User: The site I'm looking at poses a mixed chemical problem. One part is a helix whose exposed face is largely greasy and aromatic, with charged residues among them. Beside it run loops that offer polar backbone groups. A binder has to satisfy both at once. The target is an asparaginase/glutaminase C-terminal domain-containing protein from a Thermoplasmatales archaeon, and the binder is an 83-residue helical miniprotein.
Target sequence: MCEDVALVYFYPGMRADDIPEKKGIVIMGTGLGHVSKNLLSRLKELIENGSTVVMTSQCLYGRVNLNVYSTGRELLKIGVIPAEDMLPEVAYVKLMWVLAHAKDREEIKKLMLTNIAGEIGDRTLY
Starting binder sequence: NDEKFVEEVVKVFKRFKKEKSPRFRRFLKDLFKFMGGFDDYKMAKKIFKEMLKHSNSKDRKVLIKLVKEFFNNEKVAEILKDF

Co-folded model of the target and the binder:
Amino acid sequence: MCEDVALVYFYPGMRADDIPEKKGIVIMGTGLGHVSKNLLSRLKELIENGSTVVMTSQCLYGRVNLNVYSTGRELLKIGVIPAEDMLPEVAYVKLMWVLAHAKDREEIKKLMLTNIAGEIGDRTLY
Amino acid sequence: NDEKFVEEVVKVFKRFKKEKSPRFRRFLKDLFKFMGGFDDYKMAKKIFKEMLKHSNSKDRKVLIKLVKEFFNNEKVAEILKDF
Repeated sequence: MCEDVALVYFYPGMRADDIPEKKGIVIMGTGLGHVSKNLLSRLKELIENGSTVVMTSQCLYGRVNLNVYSTGRELLKIGVIPAEDMLPEVAYVKLMWVLAHAKDREEIKKLMLTNIAGEIGDRTLY
Repeated sequence: NDEKFVEEVVKVFKRFKKEKSPRFRRFLKDLFKFMGGFDDYKMAKKIFKEMLKHSNSKDRKVLIKLVKEFFNNEKVAEILKDF
């Protein structure tokens, strides 16, 4: 059950069908969490069908910020969870844990966005 | 389903080692930080034991340091007791 999670590397030219149907999908987007606009309808369909989609960055020190660009705001609107600066592999295993322990979609989102023991790196607080 | 979670974490650990991934140390640090926030350390102990089975002496030293860094002294004693 919790193993039904895919880690998906985004690349230019990726087709909608390259994103599998899984209970959890972690996307490794470029830059601030970019994906091609043609993937929006696929991700929306997956979320509407019950999937949890989490956006991460391919950049080693990257931070996801979906509010900066129009496609990013569309991703937020359809329910994509921005994983901030969480390492894609950490988001992957965390999502497996969250899906096994959460009771519903609201709790899934809450647990994924909660900084448990600082696995989402520190931002400058000063 | 804790058994399955342990298996997937260990798969990532082994893959990063095989590939000599530059993300390896950051993955371990962030993972142990995540697990250190749990009240129940039994899953962390199990993951630690499984990782040791696939570790050389350098990896073992890193894993022990991470347990000491992210768990309180009582939990450290319990995790390291039976490795």
How does the starting binder handle that, and where do the verdicts on each change come from?

Expert: Helix 1 of the binder runs along the target's helix, with F5 against V93 and W97, V9 against V93, and V12 and F16 against E89. Helix 2 covers the loops: R23 and R26 hydrogen-bond to the target's backbone, while F34 returns to K94 and W97. Everything here is computed, not measured: a structure prediction model builds each complex, and its score for the interface stands in for binding. Each change is made on the best design so far.

User: Start with E8T, in helix 1. Is this variant worse at binding than the best design so far?

Expert: No, the two are predicted to be comparable, so E8 stays. E8 hydrogen-bonds to the target's Y92 and rests on M96. T8 keeps the M96 contact but loses the bond to Y92, which suggests that this bond contributes little to the predicted affinity.

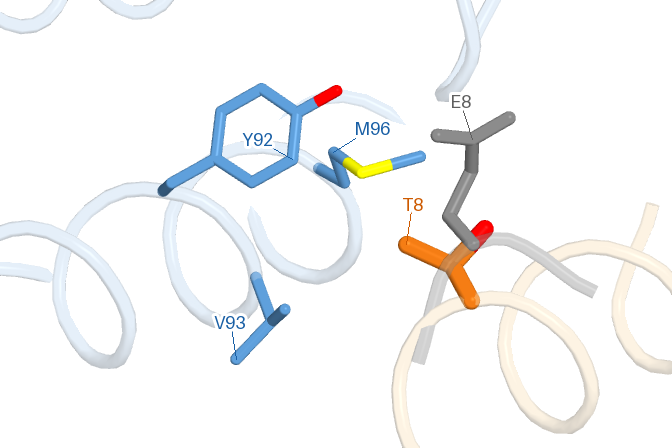
Close-up of E8T near the target's Y92, V93 and M96, with the old side chain in gray, the new one in orange and the target in blue. The close-ups each come from a single predicted structure, whose polar contacts are dashed; the text counts only contacts that most of the models share.

User: The next step pairs F16H in helix 1 with R23N in helix 2. Does the binder now hold the target more or less avidly?

Expert: Less avidly, the model predicts, and neither change is kept. F16 lies against E89, while R23 hydrogen-bonds to the backbone of Q58 and packs against L60 and L87. The model no longer places the variant's interface with confidence, so the new contacts can't be read. Asparagine is shorter than arginine and histidine is more polar than phenylalanine, so either could plausibly hurt, but this step can't separate them.

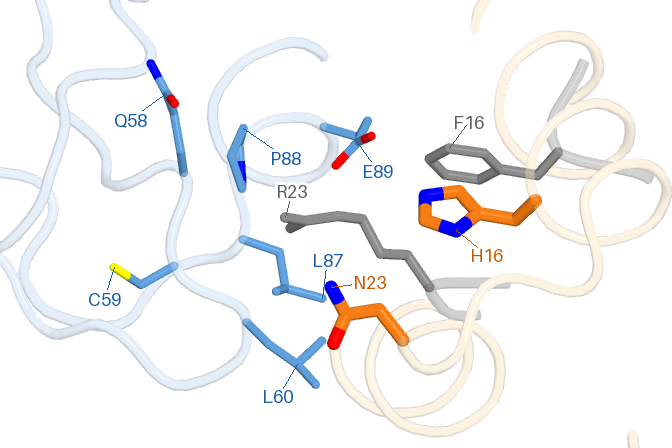
Close-up of F16H and R23N, with the target's Q58, L60, L87 and E89 among the residues drawn.

User: Now F5D, near the start of helix 1. Does it undermine what the best design so far already does well?

Expert: Yes, it is predicted to undermine it, and F5 stays. F5 packs against V93 and W97, a greasy patch on the target's helix. With D5 the model finds no pose it trusts. The likely reason is that a small, charged side chain is a poor substitute for an aromatic ring on an apolar surface.

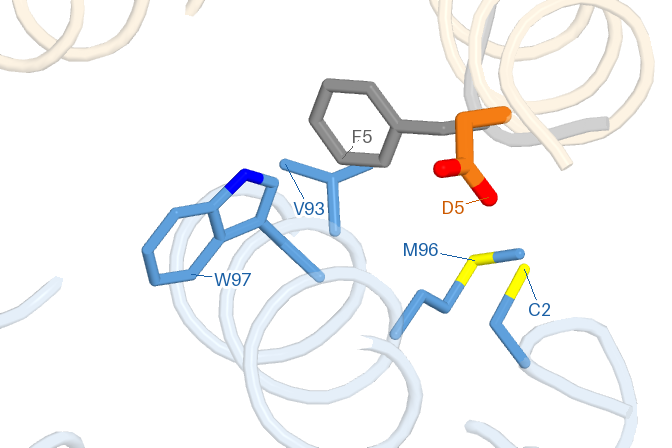
Close-up of F5D, the variant laid onto the earlier design's pose, near the target's V93, M96 and W97.

User: F16 comes up again, this time alone, as F16Y. Would you classify it as affinity-enhancing, affinity-reducing or neutral?

Expert: Neutral, by prediction, so F16 stays. Y16 still packs against E89 and adds a hydrogen bond to it. Elsewhere, the binder's N1 gains backbone hydrogen bonds to M1 and E3 and F5 reaches M96, but K4 loses its salt bridge with E3. Perhaps these gains and losses roughly cancel.

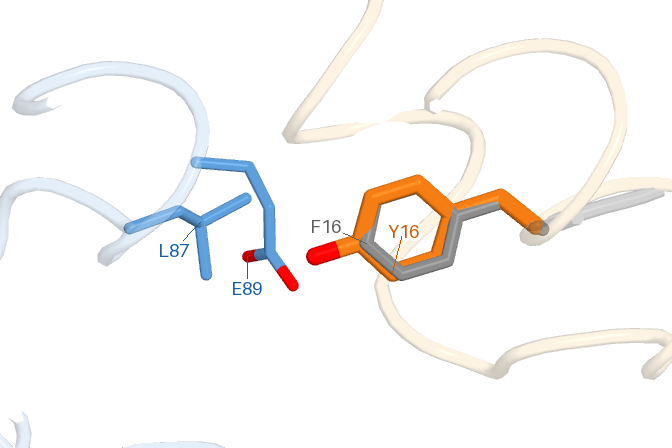
Close-up of F16Y beside the target's L87 and E89, with the old binder laid onto the new pose.

User: Then F38D, in the loop after helix 2. What happens to the predicted affinity?

Expert: Predicted affinity falls, and F38 stays. F38 packs against the target's W97, and with D38 the interface is no longer confidently placed. An acid has little to offer an aromatic, mostly apolar neighbor, which probably accounts for the drop.

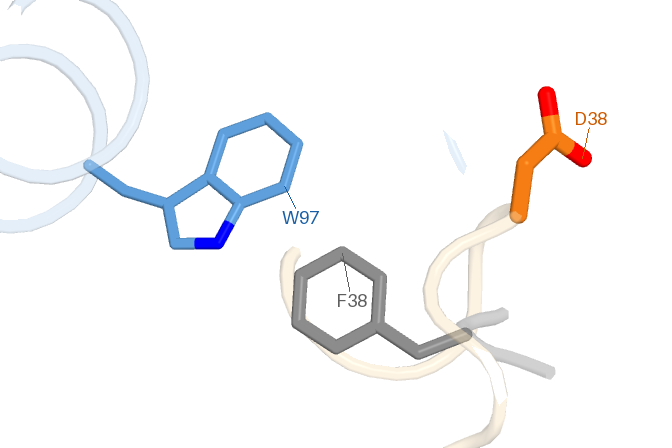
Close-up of F38D, the variant laid onto the earlier design's pose, next to the target's W97.

User: What about R23A together with F38E? Is that variant worse than the best design so far?

Expert: Yes, it is predicted to be worse, and both original residues stay. R23A removes the side chain that bonds to the backbone of Q58 and packs on L60 and L87; F38E again puts an acid where a ring met W97. The modelled interface is too uncertain to show what replaces those contacts. F38D was unfavorable by itself, so F38E may explain much of this, and the share due to R23A is unknown.

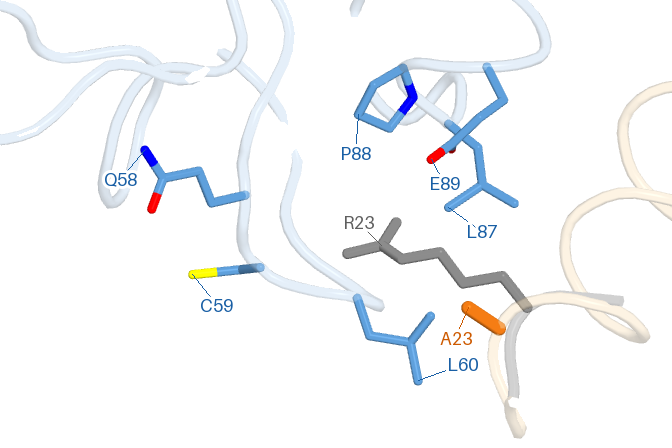
Close-up of R23A near the target's Q58, L60, L87 and E89.

User: The next step changes two helix 2 residues, L31I and F34K. More avid or less?

Expert: Less avid, according to the prediction, so L31 and F34 stay. L31 only grazes V93, whereas F34 packs against K94 and W97. The model is unsure of the variant's pose. One plausible cause is that K34 brings a positive charge close to the target's K94, though the pairing leaves L31I's part unresolved.

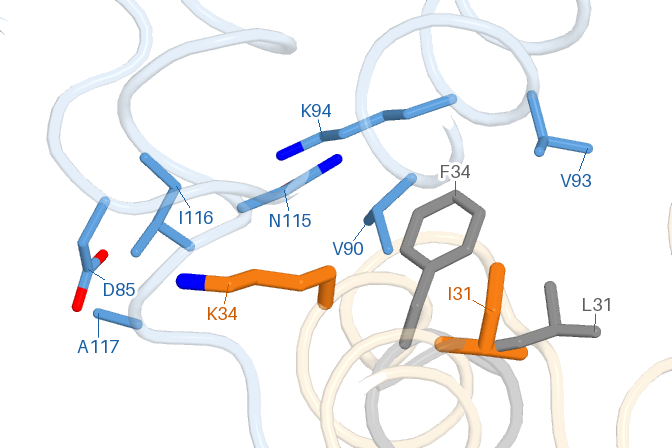
Close-up of L31I and F34K, with the target's V90, V93, K94 and I116 among the residues drawn.

User: Now D30Q, also in helix 2. Does it undermine what the best design so far does well?

Expert: No, it builds on it: the predicted gain is large, and Q30 is carried forward. D30 only packed against V90. Q30 keeps that contact, adds M86, and its side chain hydrogen-bonds to the backbone of both D85 and L87. R26 also comes to rest on Y61. The inference is that a longer side chain with an uncharged amide can reach and satisfy the polar backbone of this loop.

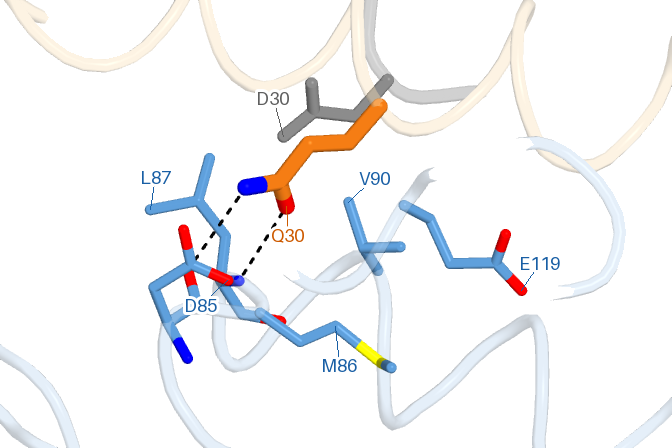
Close-up of D30Q against the target's D85, M86, L87 and V90.

User: With Q30 in place, consider Q30M. Enhancing, reducing or neutral?

Expert: Strongly affinity-reducing, by prediction, so Q30 stays. M30 still packs against V90, but the bonds to the D85 and L87 backbone and the contact with M86 disappear. The whole pose shifts too, and E8 loses Y92 while R26 loses Y61. Methionine is long enough but has no amide, which suggests that the hydrogen bonding matters here, beyond simple reach.

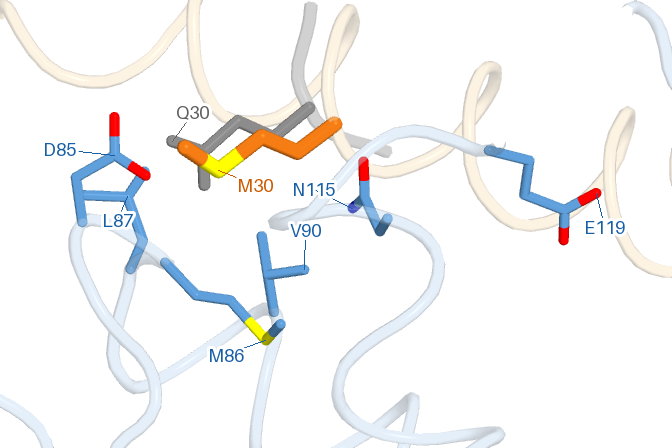
Close-up of Q30M near the target's D85, M86, L87 and V90.

User: Back to helix 1, with V9E. How does the predicted affinity change?

Expert: It falls by a large margin, and V9 stays. Both V9 and E9 sit against the target's V93, so the contact survives in name. Around it, though, F5 loses W97 and E8 loses both Y92 and M96; new contacts from N1 to E3, K4 to M96 and Q30 to L87 don't make up for that. A charge pressed against an apolar valine is the probable problem.

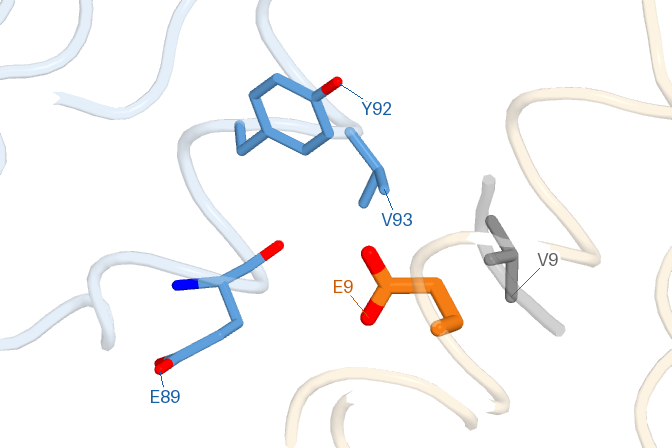
Close-up of V9E beside the target's E89, Y92 and V93.

User: And V9I at the same position? Is it worse than the best design so far?

Expert: No, it is predicted to be better, and I9 is carried forward. I9 packs against V93 just as V9 did, while N1 gains a backbone-to-backbone hydrogen bond with M1 and F5 now touches M96. Isoleucine is a slightly larger apolar side chain, so it may simply fill the space against V93 better.

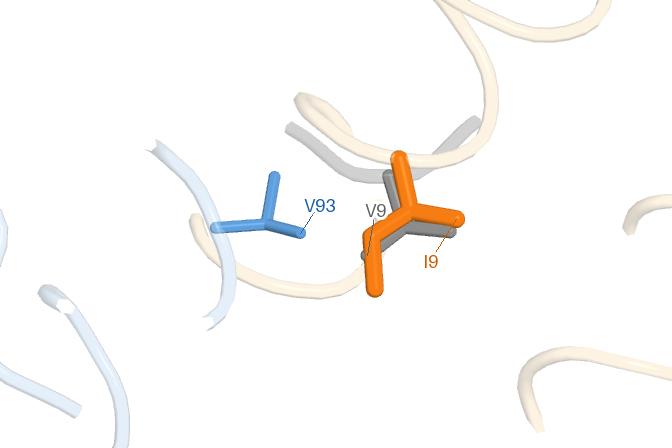
Close-up of V9I against the target's V93.

User: Next is a helix 2 pair, R26F and F34Y. Is the binder more or less avid for the target?

Expert: Far less avid, the model predicts, and R26 and F34 stay. R26 hydrogen-bonds to the backbone of L60 and D85 and packs on L87; F34 lies against K94, W97 and I116. The variant's interface can't be placed reliably, so its contacts don't explain the drop. Nor can the step say which change is responsible.

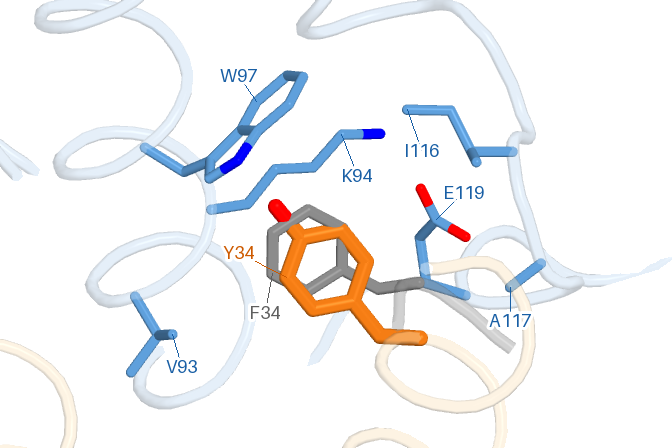
Close-up of F34Y, with the target's K94, W97 and I116 among the residues drawn.

User: Then V12I in helix 1 with F83I at the very end of the chain. Does the pair undermine the best design so far?

Expert: No, it is predicted to improve on it, and both changes are carried forward. I12 packs against E89 as V12 did, and residue 83 has no steady contact with the target before or after. The only other shift is K33 trading N115 for A117. These contacts don't really explain the gain, and it can't be assigned to either change.

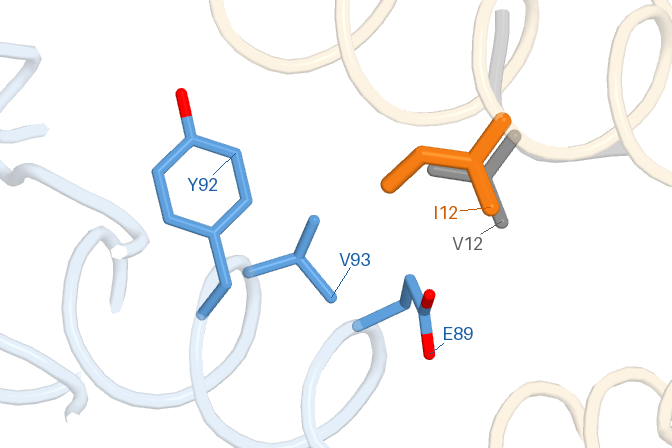
Close-up of V12I near the target's E89, Y92 and V93.

User: K4A and F38L come together next. How would you classify that variant?

Expert: Neutral, by prediction, so K4 and F38 stay. A4 still touches E3, and L38 still packs against W97. R23 loses its hydrogen bond to the backbone of Q58, yet the predicted affinity holds. Leucine is apolar like phenylalanine, which may be why W97 accepts it.

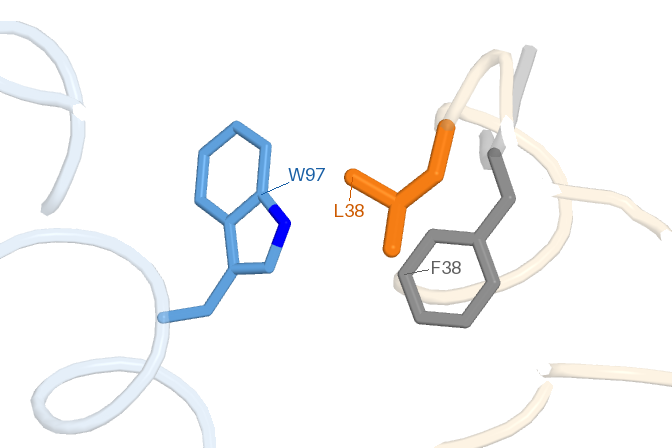
Close-up of F38L against the target's W97.

User: R26 returns alone, as R26I. What does that do to the predicted affinity?

Expert: It holds steady, and R26 stays. I26 gives up the hydrogen bonds to the backbone of L60 and D85 but keeps L87 and gains Y61. Apolar packing may compensate for the lost polar contacts.

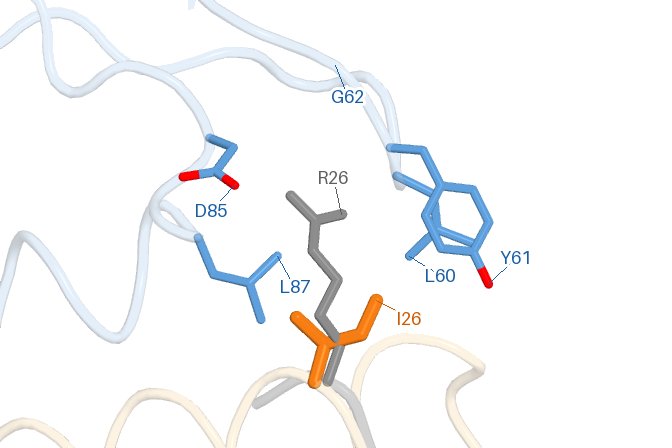
Close-up of R26I among the target's L60, Y61, D85 and L87.

User: Now N1D at the start of the chain, with K33R in helix 2. Is this variant worse?

Expert: No, they are predicted to be comparable, so N1 and K33 stay. D1 keeps the backbone bond with M1 and adds a backbone hydrogen bond to E3, but it also brings its negative charge close to that acid. K33 packs on A117, whereas R33 makes only glancing contact with N115, I116 and A117. Small effects may be offsetting each other.

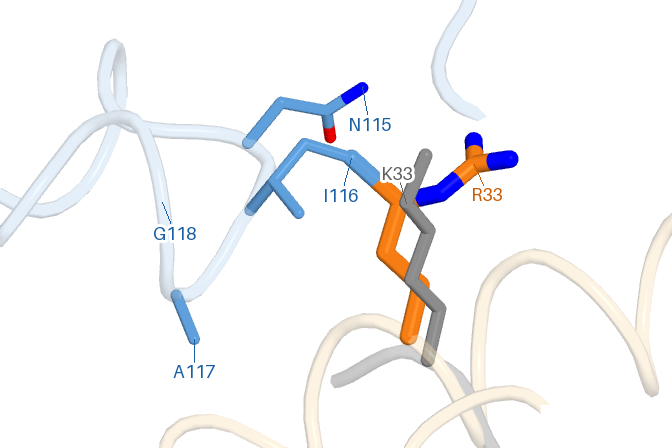
Close-up of K33R near the target's N115, I116 and A117.

User: What about F38L by itself? More avid, or less?

Expert: Apparently neither; predicted binding looks unchanged, and F38 stays. Phenylalanine and leucine both pack against W97. Set beside the acids tried here, this suggests that the position needs an apolar side chain more than it needs a ring.

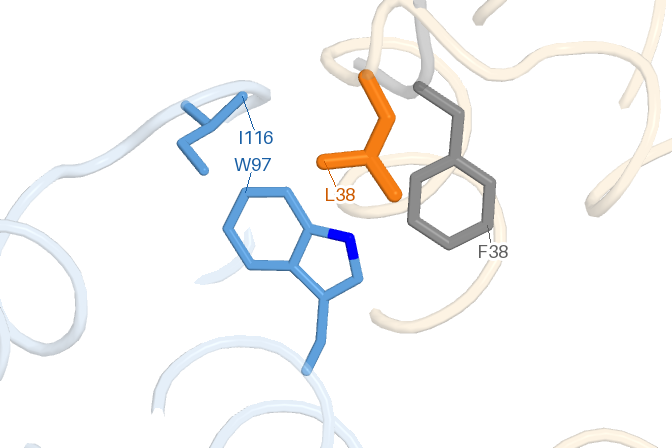
Close-up of F38L with the target's W97 and I116.

User: Next, E8P in helix 1. Does it undermine the best design so far?

Expert: Yes, it is predicted to undermine it, and E8 stays. P8 still touches M96, but the bond to Y92 is gone, and so is N1's backbone bond with M1. E8T also lost the Y92 bond without a predicted penalty, so a likelier culprit is proline itself, which fits poorly within a helix.

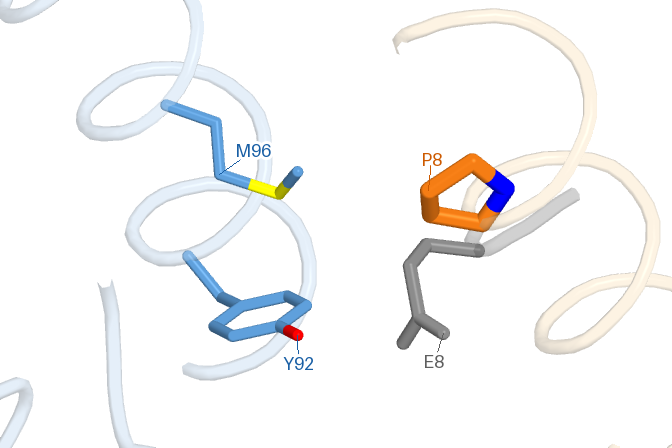
Close-up of E8P near the target's Y92 and M96.

User: And F38L with Y41I, the latter in helix 3? Enhancing, reducing or neutral?

Expert: Neutral, as predicted, so F38 and Y41 stay. L38 packs against W97 again, and residue 41 has no steady target contact either way. N1 gains a backbone hydrogen bond to E3, R23 reaches P88 and R26 reaches Y61, while F5 loses W97 and R23 loses its bond to Q58. The gains and losses may balance.

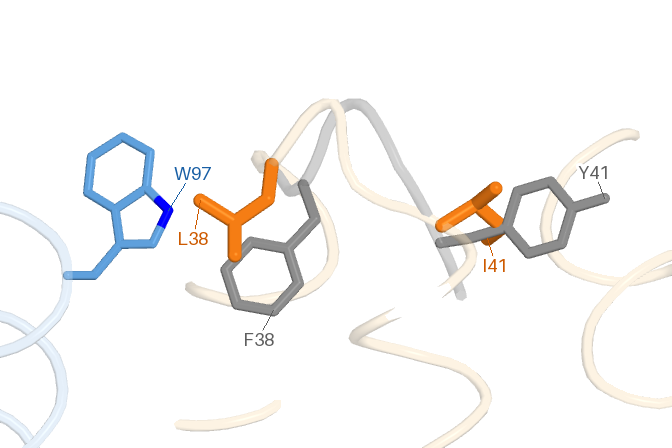
Close-up of F38L and Y41I near the target's W97.

User: So which design comes out on top, and what does it look like?

Expert: The best is the one carrying D30Q, V9I, V12I and F83I, predicted to be far better than the start, with a confidently modelled interface.
Final binder sequence: NDEKFVEEIVKIFKRFKKEKSPRFRRFLKQLFKFMGGFDDYKMAKKIFKEMLKHSNSKDRKVLIKLVKEFFNNEKVAEILKDI

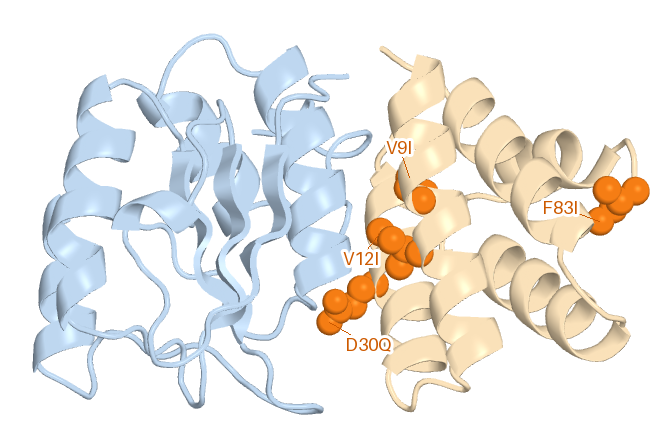
The whole final complex, target in pale blue and binder in pale orange, with the side chains that differ from the start shown as orange spheres.

User: What, then, does this target want from a binder?

Expert: The predictions favor an apolar strip along helix 1, facing the target's helix. Position 5 needs a greasy side chain such as phenylalanine for V93 and W97, and aspartate is a poor choice. Position 9 wants a branched apolar residue against V93, isoleucine over valine, and never glutamate. Isoleucine at 12 looks favorable, though it arrived with F83I. Position 16 accepts phenylalanine or tyrosine beside E89. Position 8 is tolerant of threonine, but not of proline.

On helix 2, position 30 matters most clearly: glutamine, whose side chain can hydrogen-bond to the backbone of D85 and L87, is favored over both aspartate and methionine. Position 26 can be arginine or isoleucine. Keeping R23 and F34 is prudent, though their replacements were tried only alongside other changes, so their own weight is uncertain. In the loop that follows, position 38 needs an apolar side chain for W97, and either phenylalanine or leucine serves; acids should be avoided.

In short, the predictions favor greasy side chains against V93 and W97, an uncharged hydrogen-bonding one at the D85 to L87 loop, and no acids on the apolar patch.